# Substitutions in a nanobody directed at a DUF1330 protein

The target is a bacterial DUF1330 domain-containing protein.

Target sequence: MPKGYLVGHFTLTDKARFMGEYGTKVVAILEECGGKVLVRGGPVAYREGETADIEVVVEFPDSEAAQQCLQSEAYRAIKAGRTDNSSGRLVIVDGV

Starting nanobody, numbered sequentially along the chain: EVQLVESGGGLVQAGGSLRLSCVASGITIEDAYLAWYRQPPGNERDWVATIDIGLIEPADSVKGRFTVSRDNAKNTLYLQMNSLEPEDTATYYCWDSKKDIWGQGTLVTVSS

The two are predicted to dock like this:
């Protein structure tokens, strides 16, 4: 089975609230779901096209595990911290 | 049991500096997801900075003035606060998001 990847590109509209309500809390939740954080806001080595403040990549055992994580009560409890305080994209895709 | 104990708070004049410490027991700080928060008098607890994977800068109100660091050998998280302003007056807390454990807090008062 291919791994599942949670890929995020966010521009922060309220950094303090994003971090306080979501950013500081989400990693523990993702790891409890079997996620492994590979990229979280590190330095951007190359940029072309539309920009974002934060780039995120999280690896899961498969894409179903990632989807179940986003549907969990723990994740849904903090989701508004991201959606109210940022714009951007969050997708789940299969790896190779 | 997991415990977080903050220290280093006190009264300081505007423009001054303080270094806060958060000593952890029951966890290894290198493996923890710790953050600094502060609660100004009569207000909600606000995120200040985190020590984490990646390069996430502190809150904009303290960026360039506050720095987070850790000493794994002492199992301690630090908050270096420079160029303090009266608006920085608050009780400062460290928080372990994985265990959902808060320290007791340390009061910082910045006088003008």
């Amino acid at each position: 089975m291919p791994k599942g990847y949670l890929v995020g590109h966010f521009t922060l509209t309220d950094k303090a609230r994003f971090m306080g309500e979501y950013g500081t809390k989400v990693v523990a939740i993702l790891e409890e779901c079997g996620g492994k954080v590979l990229v979280r806001g590190g330095p951007v080595a190359y940029r072309e096209g539309e920009t974002a403040d934060i780039e995120v990549v999280v690896e899961f055992p498969d894409s179903e595990a990632a989807q179940q994580c986003l549907q969990s009560e723990a994740y849904r409890a903090i989701k508004a911290g991201r959606t109210d305080n940022s714009s951007g994209r969050l997708v789940i895709v299969d790896g190779v | 049991e997991v415990q977080l104990v903050e220290s280093g708070g006190g009264l300081v004049q505007a423009g001054g500096s303080l270094r806060l410490s958060c000593v952890a027991s029951g966890i290894t700080i290198e493996d923890a997801y710790l953050a600094w928060y502060r609660q100004p008098p009569g207000n909600e607890r606000d995120w200040v900075a985190t020590i984490d994977i990646g390069l996430i800068e502190p809150a904009d109100s303290v960026k360039g003035r506050f720095t987070v660091s850790r000493d794994n050998a002492k199992n301690t998280l630090y908050l270096q606060m420079n160029s303090l302003e009266p608006e920085d007056t608050a009780t400062y807390y460290c928080w372990d998001s994985k265990k959902d454990i808060w320290g007791q807090g340390t009061l910082v008062t910045v006088s003008s």

All structures and binding effects described here come from computation, not from measurement.

## CDR2 and the neighbouring CDR1 positions

The first design carries I56W in CDR2, and the modelled interface is essentially unchanged. Ile56 lies against the target's Met19, while tryptophan reaches its Arg40 and Ile54 as well. The wider contact brings no predicted gain, so the starting sequence remains the template, the best design so far and the basis for the next.

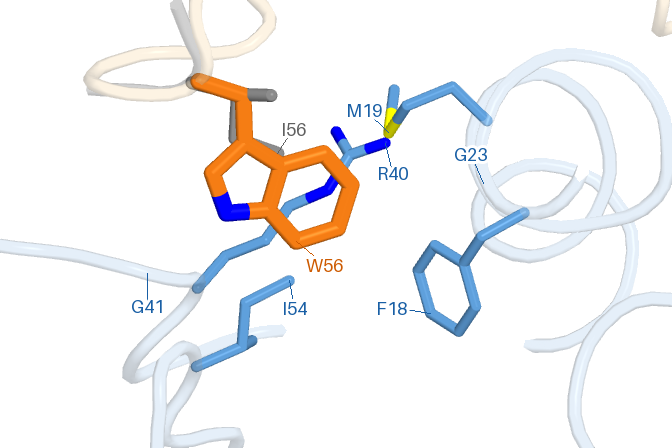
I56W near target Met19, Arg40 and Ile54, with the old side chain gray, the new one orange and target residues blue. Each close-up shows one of several predicted models, with close polar atoms joined by dashes; a bond that most other predictions lack is treated as absent in the text.

With E57W, one position along, the modelled interface improves. Glu57 offers only a backbone hydrogen bond to the target's Lys15, whereas Trp57 packs against target Leu12, Lys15, Met19 and Ile54. The binder's Thr50 and Leu55 replace Ile56 against target Met19, and its Ile53 gains a backbone hydrogen bond to target Arg40. A broad ring probably suits this largely nonpolar patch, where helix meets strand, better than a carboxylate does. E57W enters the template.

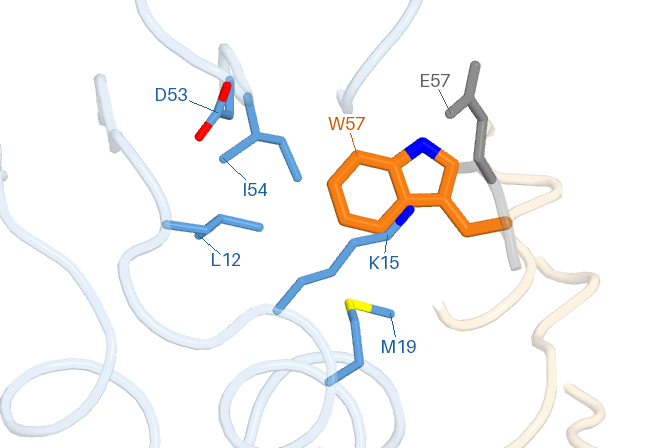
E57W beside target Leu12, Lys15, Met19 and Ile54.

The CDR1 substitution Y33W makes the modelled interface deteriorate sharply. Tyr33 rests on the target's helical Val27 and Glu31 and forms a hydrogen bond to the latter. With tryptophan, no reliable binding arrangement emerges, perhaps because the larger ring does not fit. Tyr33 stays.

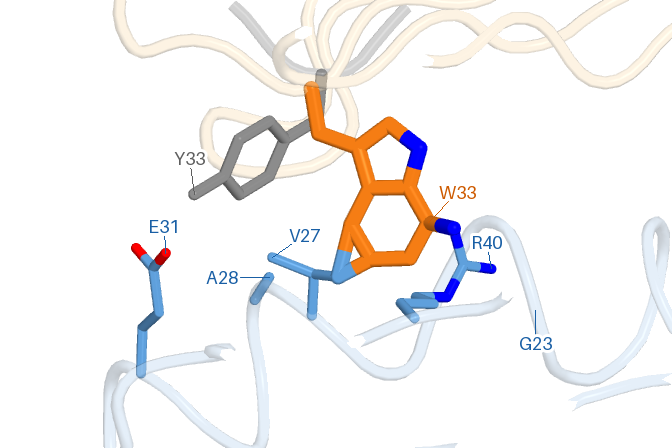
Y33W near target Val27, Ala28 and Glu31.

A design combining A35S in CDR1 with I56K in CDR2 improves the modelled interface. Residue 35 only grazes the target's Thr24, as alanine or serine, and neither isoleucine nor lysine at 56 holds a lasting contact. The contacts do not explain the gain, and neither substitution can be credited alone. Both join the template.

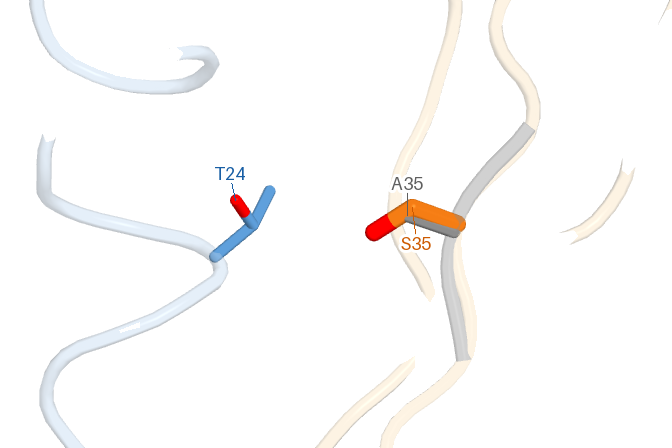
A35S beside target Thr24.

The modelled interface deteriorates with I53M in CDR2. Ile53 touches the target's Val27 and Val37, with its backbone bonded to target Arg40. Methionine packs on Val37 and Arg40 but loses Val27 and the hydrogen bond. Binder Thr50 and Leu55 also leave target Met19, and Trp57 leaves target Leu12, although new contacts form elsewhere. The flexible side chain may unsettle the loop, and it is not kept.

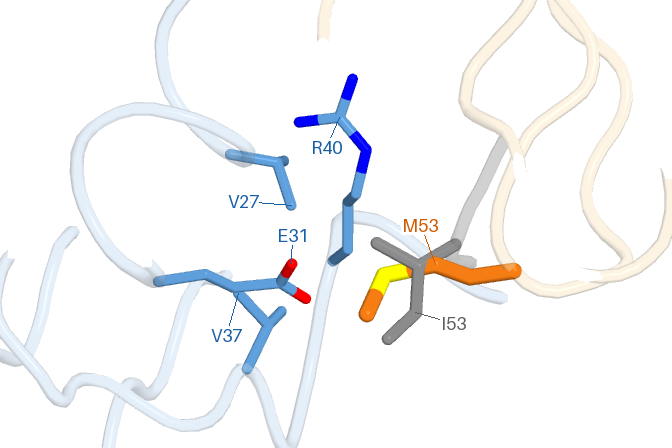
I53M among target Val27, Val37 and Arg40.

T50Q, also in CDR2, causes a large deterioration in the modelled interface. Thr50 touches the target's Met19, and glutamine extends to its Thr24 too. Binder Trp47 also reaches that threonine, and Lys98 gains a salt bridge to target Glu31. These additions do not account for the result; possibly the longer polar side chain is crowded or poorly satisfied here. The template retains Thr50.

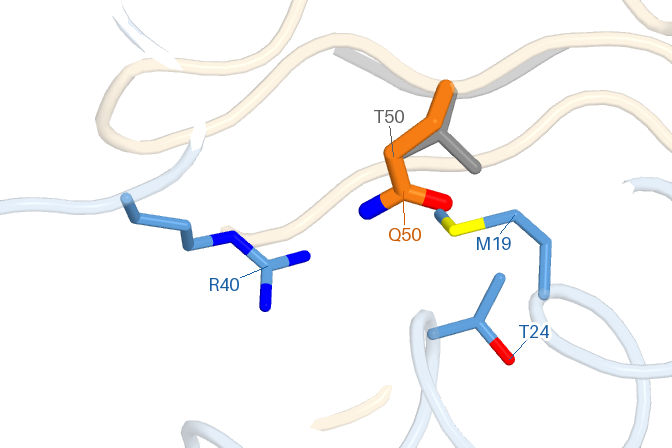
T50Q near target Met19, Thr24 and Arg40.

When P58V is introduced at the end of CDR2, the modelled interface improves. Proline and valine make the same backbone hydrogen bond to the target's Lys15, so the contacts offer no explanation. Removing the proline ring may let the backbone beside Trp57 settle more comfortably. Val58 is carried forward.

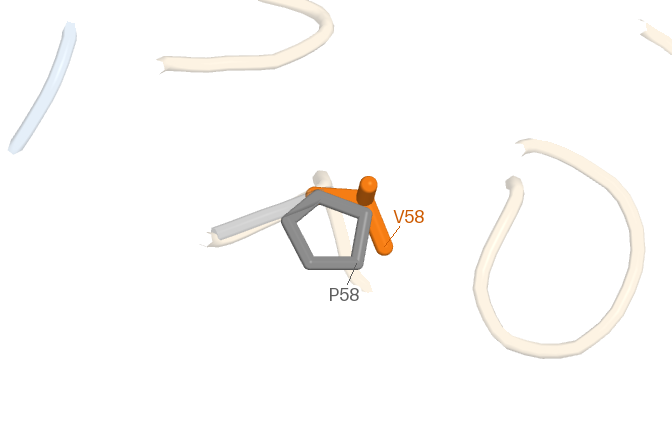
P58V, with no target residue close enough to be drawn.

Pairing Y33F with I53L makes the modelled interface deteriorate greatly. Phe33 lacks the hydroxyl that bonds to the target's Glu31 and lies on target Thr24 and Val27. Leu53 keeps target Val37 but gives up Val27 and the backbone bond to Arg40. Binder Thr50 and Leu55 lose target Met19 as well. Two conservative substitutions thus rearrange much of the interface, though their effects cannot be separated. Neither is retained.

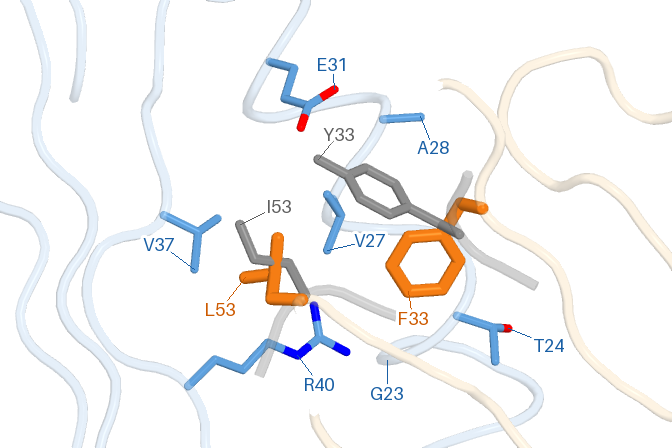
Y33F and I53L near target Thr24, Val27, Glu31, Val37 and Arg40.

I29V in CDR1 leaves the modelled interface about as it was. Neither side chain makes a persistent contact with the target, which is consistent with one methylene group mattering little here. The template keeps Ile29.

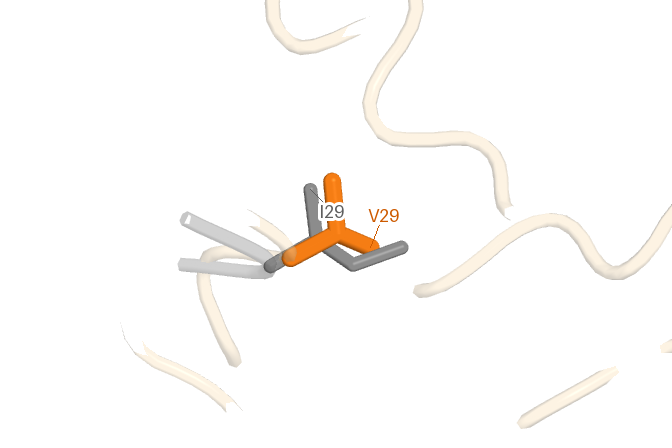
I29V, with no target residue near enough to appear.

## Side chains facing the target's helices and Arg40

With L55F in CDR2, the modelled interface deteriorates. Leu55 nestles against the target's Met19, Arg40 and Ile54, whereas phenylalanine touches only Gly41 in a target loop. The rigid ring seems a poorer match for this space than branched leucine, which remains in the template.

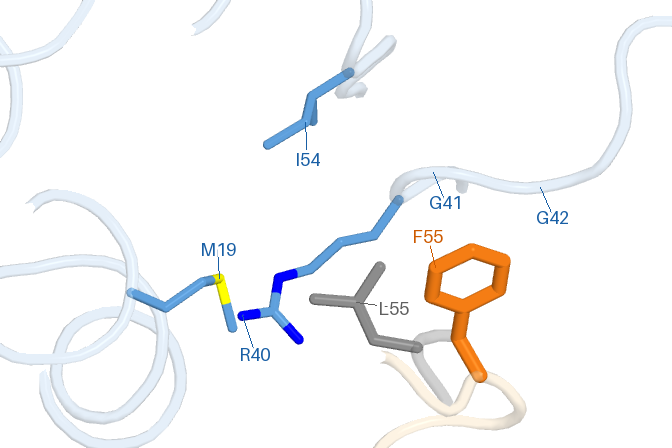
L55F near target Met19, Arg40, Gly41 and Ile54.

The CDR3 substitution K98I has no appreciable effect on the modelled interface. Lys98 only brushes the target's Ala28 and Glu31 in this template, while isoleucine packs on target Val27 and Ala28. Binder Asp52 gains packing on target Arg40, but Tyr33 loses target Glu31, and Ile53 loses its backbone bond to Arg40. Gains and losses may cancel, and Lys98 stays.

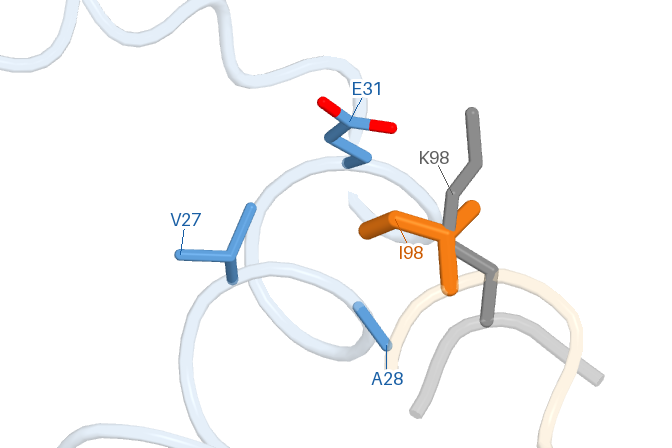
K98I beside target Val27, Ala28 and Glu31.

A severe deterioration of the modelled interface follows S35R. Ser35 makes only glancing contact with the target's Thr24, and with arginine the complex cannot be modelled with confidence. A position with little contact need not have spare room, and this one probably cannot house a long, charged side chain. Ser35 is retained.

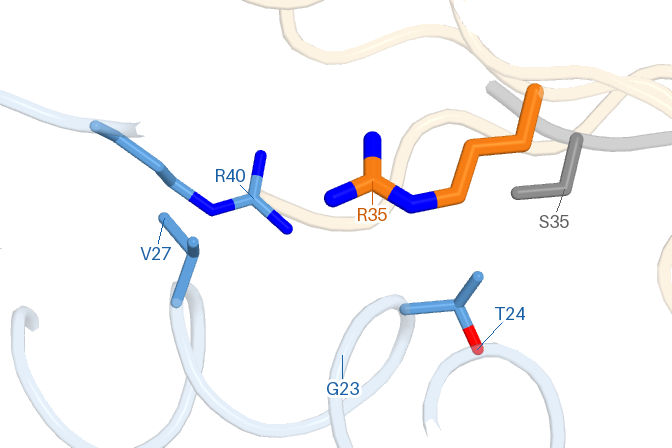
S35R near target Gly23, Thr24, Val27 and Arg40.

The modelled interface deteriorates when L55W replaces the CDR2 leucine. Tryptophan preserves the packing on target Met19, Arg40 and Ile54 and adds Phe18 and Gly23, while binder Ile53 gains packing on target Arg40. Phenylalanine loses contacts and tryptophan gains them, yet both fare worse than leucine, suggesting that shape matters more here than reach. The template is unchanged.

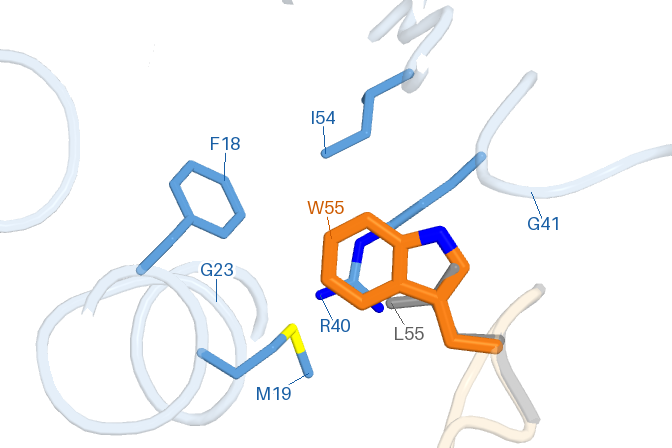
L55W among target Phe18, Met19, Gly23, Arg40 and Ile54.

Y33R makes the modelled interface deteriorate drastically. Arginine might in principle pair with the target's Glu31, the hydrogen-bonding partner of Tyr33, but no dependable arrangement of the complex is found. Together with the tryptophan result, this suggests a need for a side chain of tyrosine's size and shape against target Val27. Tyr33 is kept.

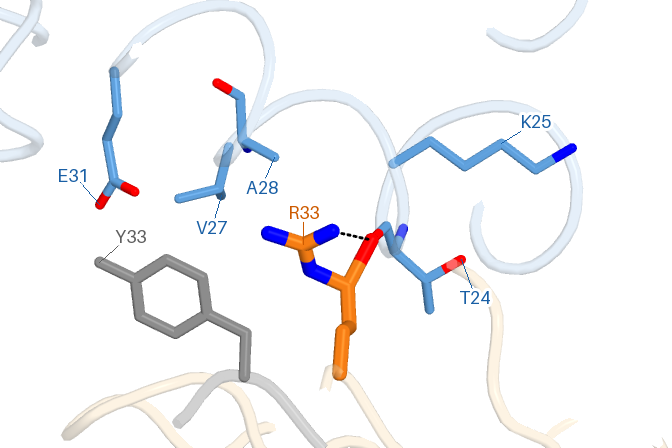
Y33R near target Thr24, Val27, Ala28 and Glu31.

With S35G, the modelled interface deteriorates. Glycine loses even the light touch of Ser35 on the target's Thr24, and may leave a gap or loosen the backbone. Since arginine fares worse still, the position appears to suit a side chain that is small but present. Serine stays in the template.

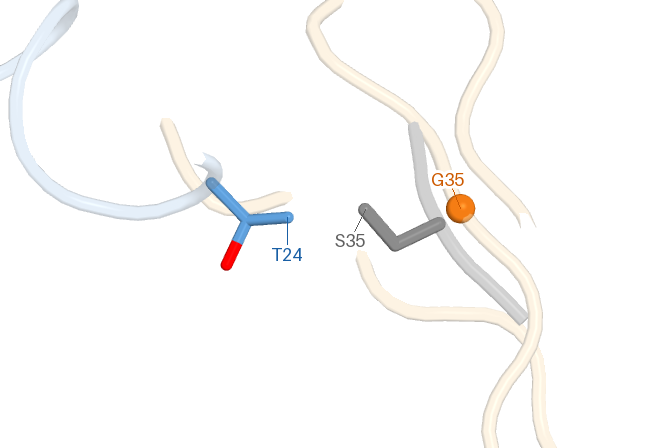
S35G beside target Thr24.

The combination of Y33D and L55N brings a large deterioration in the modelled interface. Asp33 leaves the target's Val27 and Glu31 for a salt bridge with its Arg40. Asn55 trades leucine's packing for hydrogen bonds to the backbone of target Arg40 and Gly42. Binder Thr50 loses target Met19, and Ile53 loses target Val37 and its bond to Arg40. The new polar contacts apparently cannot replace the lost packing, although the cost cannot be assigned to either substitution. Both are discarded.

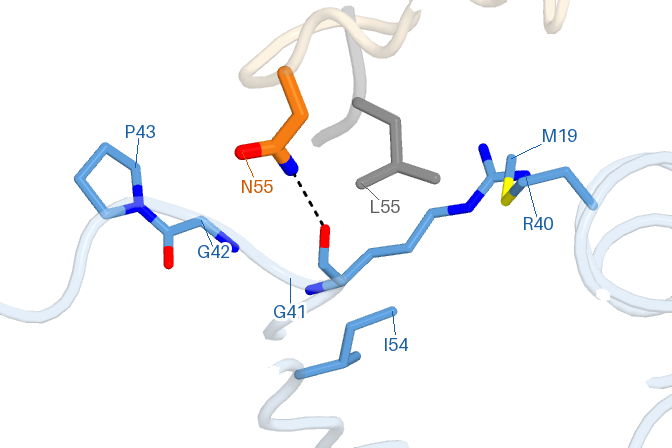
L55N near target Met19, Arg40, Gly42 and Ile54.

## The CDR2 loop and its surroundings

In the design carrying S35A and W57M, the modelled interface deteriorates markedly. Ala35 packs on the target's Thr24, which serine only grazes. Met57 keeps target Lys15, Met19 and Ile54 but does not reach Leu12. Losing the broad tryptophan ring is a plausible cause, but the paired substitutions leave this unproven. The template keeps Ser35 and Trp57.

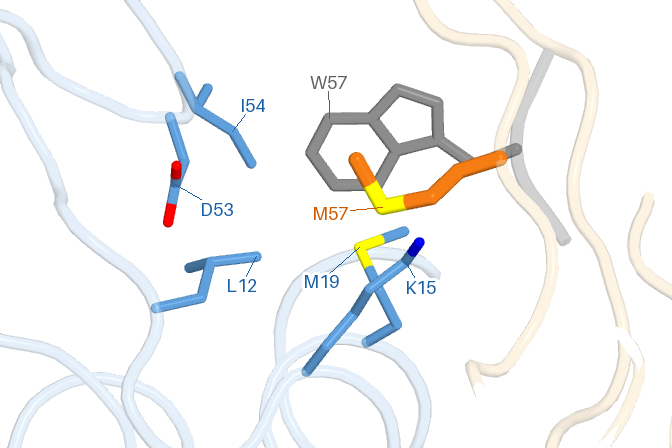
W57M beside target Leu12, Lys15, Met19 and Ile54.

I53P improves the modelled interface. Proline makes no lasting contact, giving up the packing of Ile53 on target Val27 and Val37 and its backbone bond to target Arg40. However, neighbouring Gly54 gains a backbone-to-backbone hydrogen bond with the target's Gly42. Binder Lys98 now packs and forms a salt bridge with target Glu31, which Tyr33 releases. Proline may hold the loop in a favourable shape, where flexible methionine does not. Pro53 enters the template.

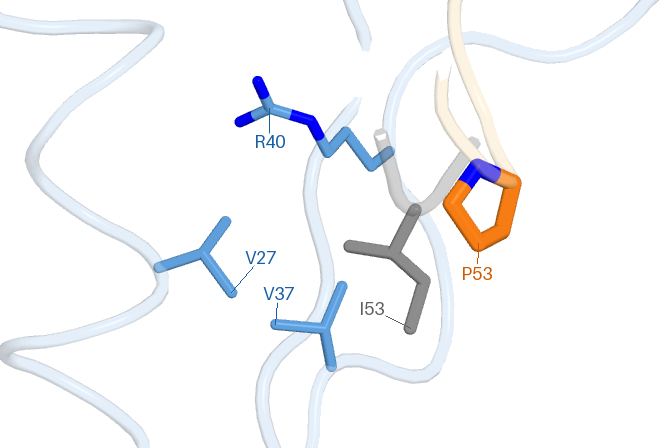
I53P near target Val27, Val37 and Arg40.

With W57M and V58P together, the modelled interface deteriorates steeply. Met57 touches the same target residues as tryptophan, including Leu12 this time, and Pro58 keeps the backbone bond to target Lys15. Binder Asp60 gains a salt bridge with that lysine, but Leu55 loses target Met19 and Ile54, and Trp47 loses target Gly20. Both designs containing Met57 fare much worse, which suggests that the ring matters, although this one also undoes the beneficial P58V. Neither substitution is kept.

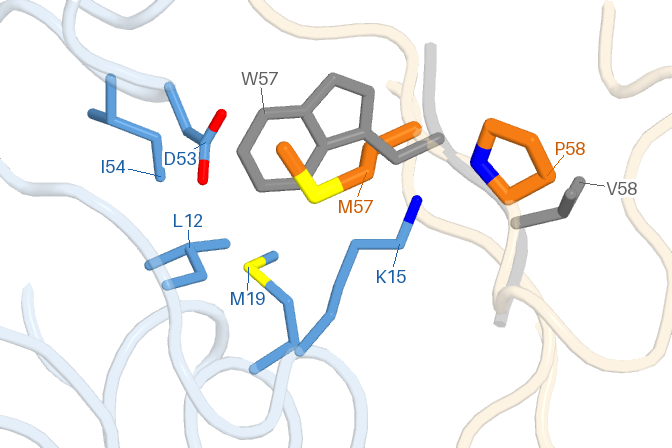
W57M and V58P near target Leu12, Lys15, Met19 and Ile54.

## The complete interface

The best design carries A35S, I53P, I56K, E57W and P58V. Its modelled interface is confidently predicted and greatly improved over that of the starting nanobody.

Final sequence: EVQLVESGGGLVQAGGSLRLSCVASGITIEDAYLSWYRQPPGNERDWVATIDPGLKWVADSVKGRFTVSRDNAKNTLYLQMNSLEPEDTATYYCWDSKKDIWGQGTLVTVSS

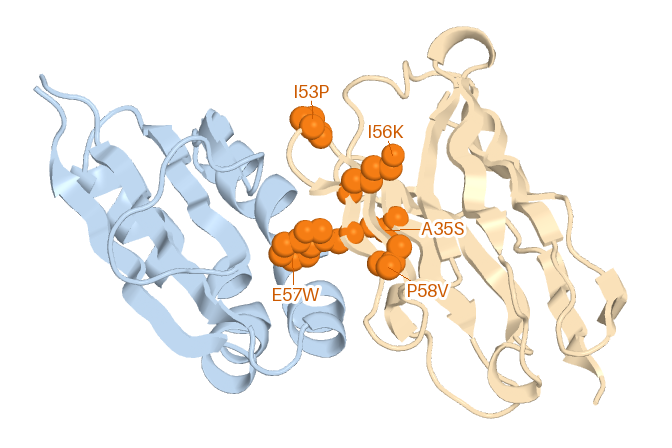
The whole final complex, with the target pale blue, the binder pale orange and side chains that differ from the start shown as orange spheres.

The predictions favour nonpolar packing around the target's Met19: a broad aromatic ring at binder position 57, branched leucine at 55 and compact threonine at 50. They also favour proline at 53 and valine at 58, probably for their effects on the backbone, which bonds to target Gly42 through Gly54 and to target Lys15 through Val58.

Along the target's helices, the preferred residues are tyrosine at 33, against Val27, and a small side chain such as serine at 35, near Thr24. The hydrogen bond from Tyr33 to target Glu31 appears dispensable, and position 98 tolerates isoleucine as well as lysine. Binder Trp47 covers target Lys15, Ala16, Met19 and Gly20; Tyr37, Trp95 and Ser97 engage target Thr24; and Asp52 pairs with target Arg40. These supporting positions are never varied, so their requirements remain untested.

The predictions disfavour tryptophan or arginine at 33, arginine or glycine at 35, glutamine at 50, methionine at 53 and aromatic rings at 55. Methionine at 57 is suspect, though never tried alone. On this target, the models appear to reward side chains that fit their space over those that simply add contacts.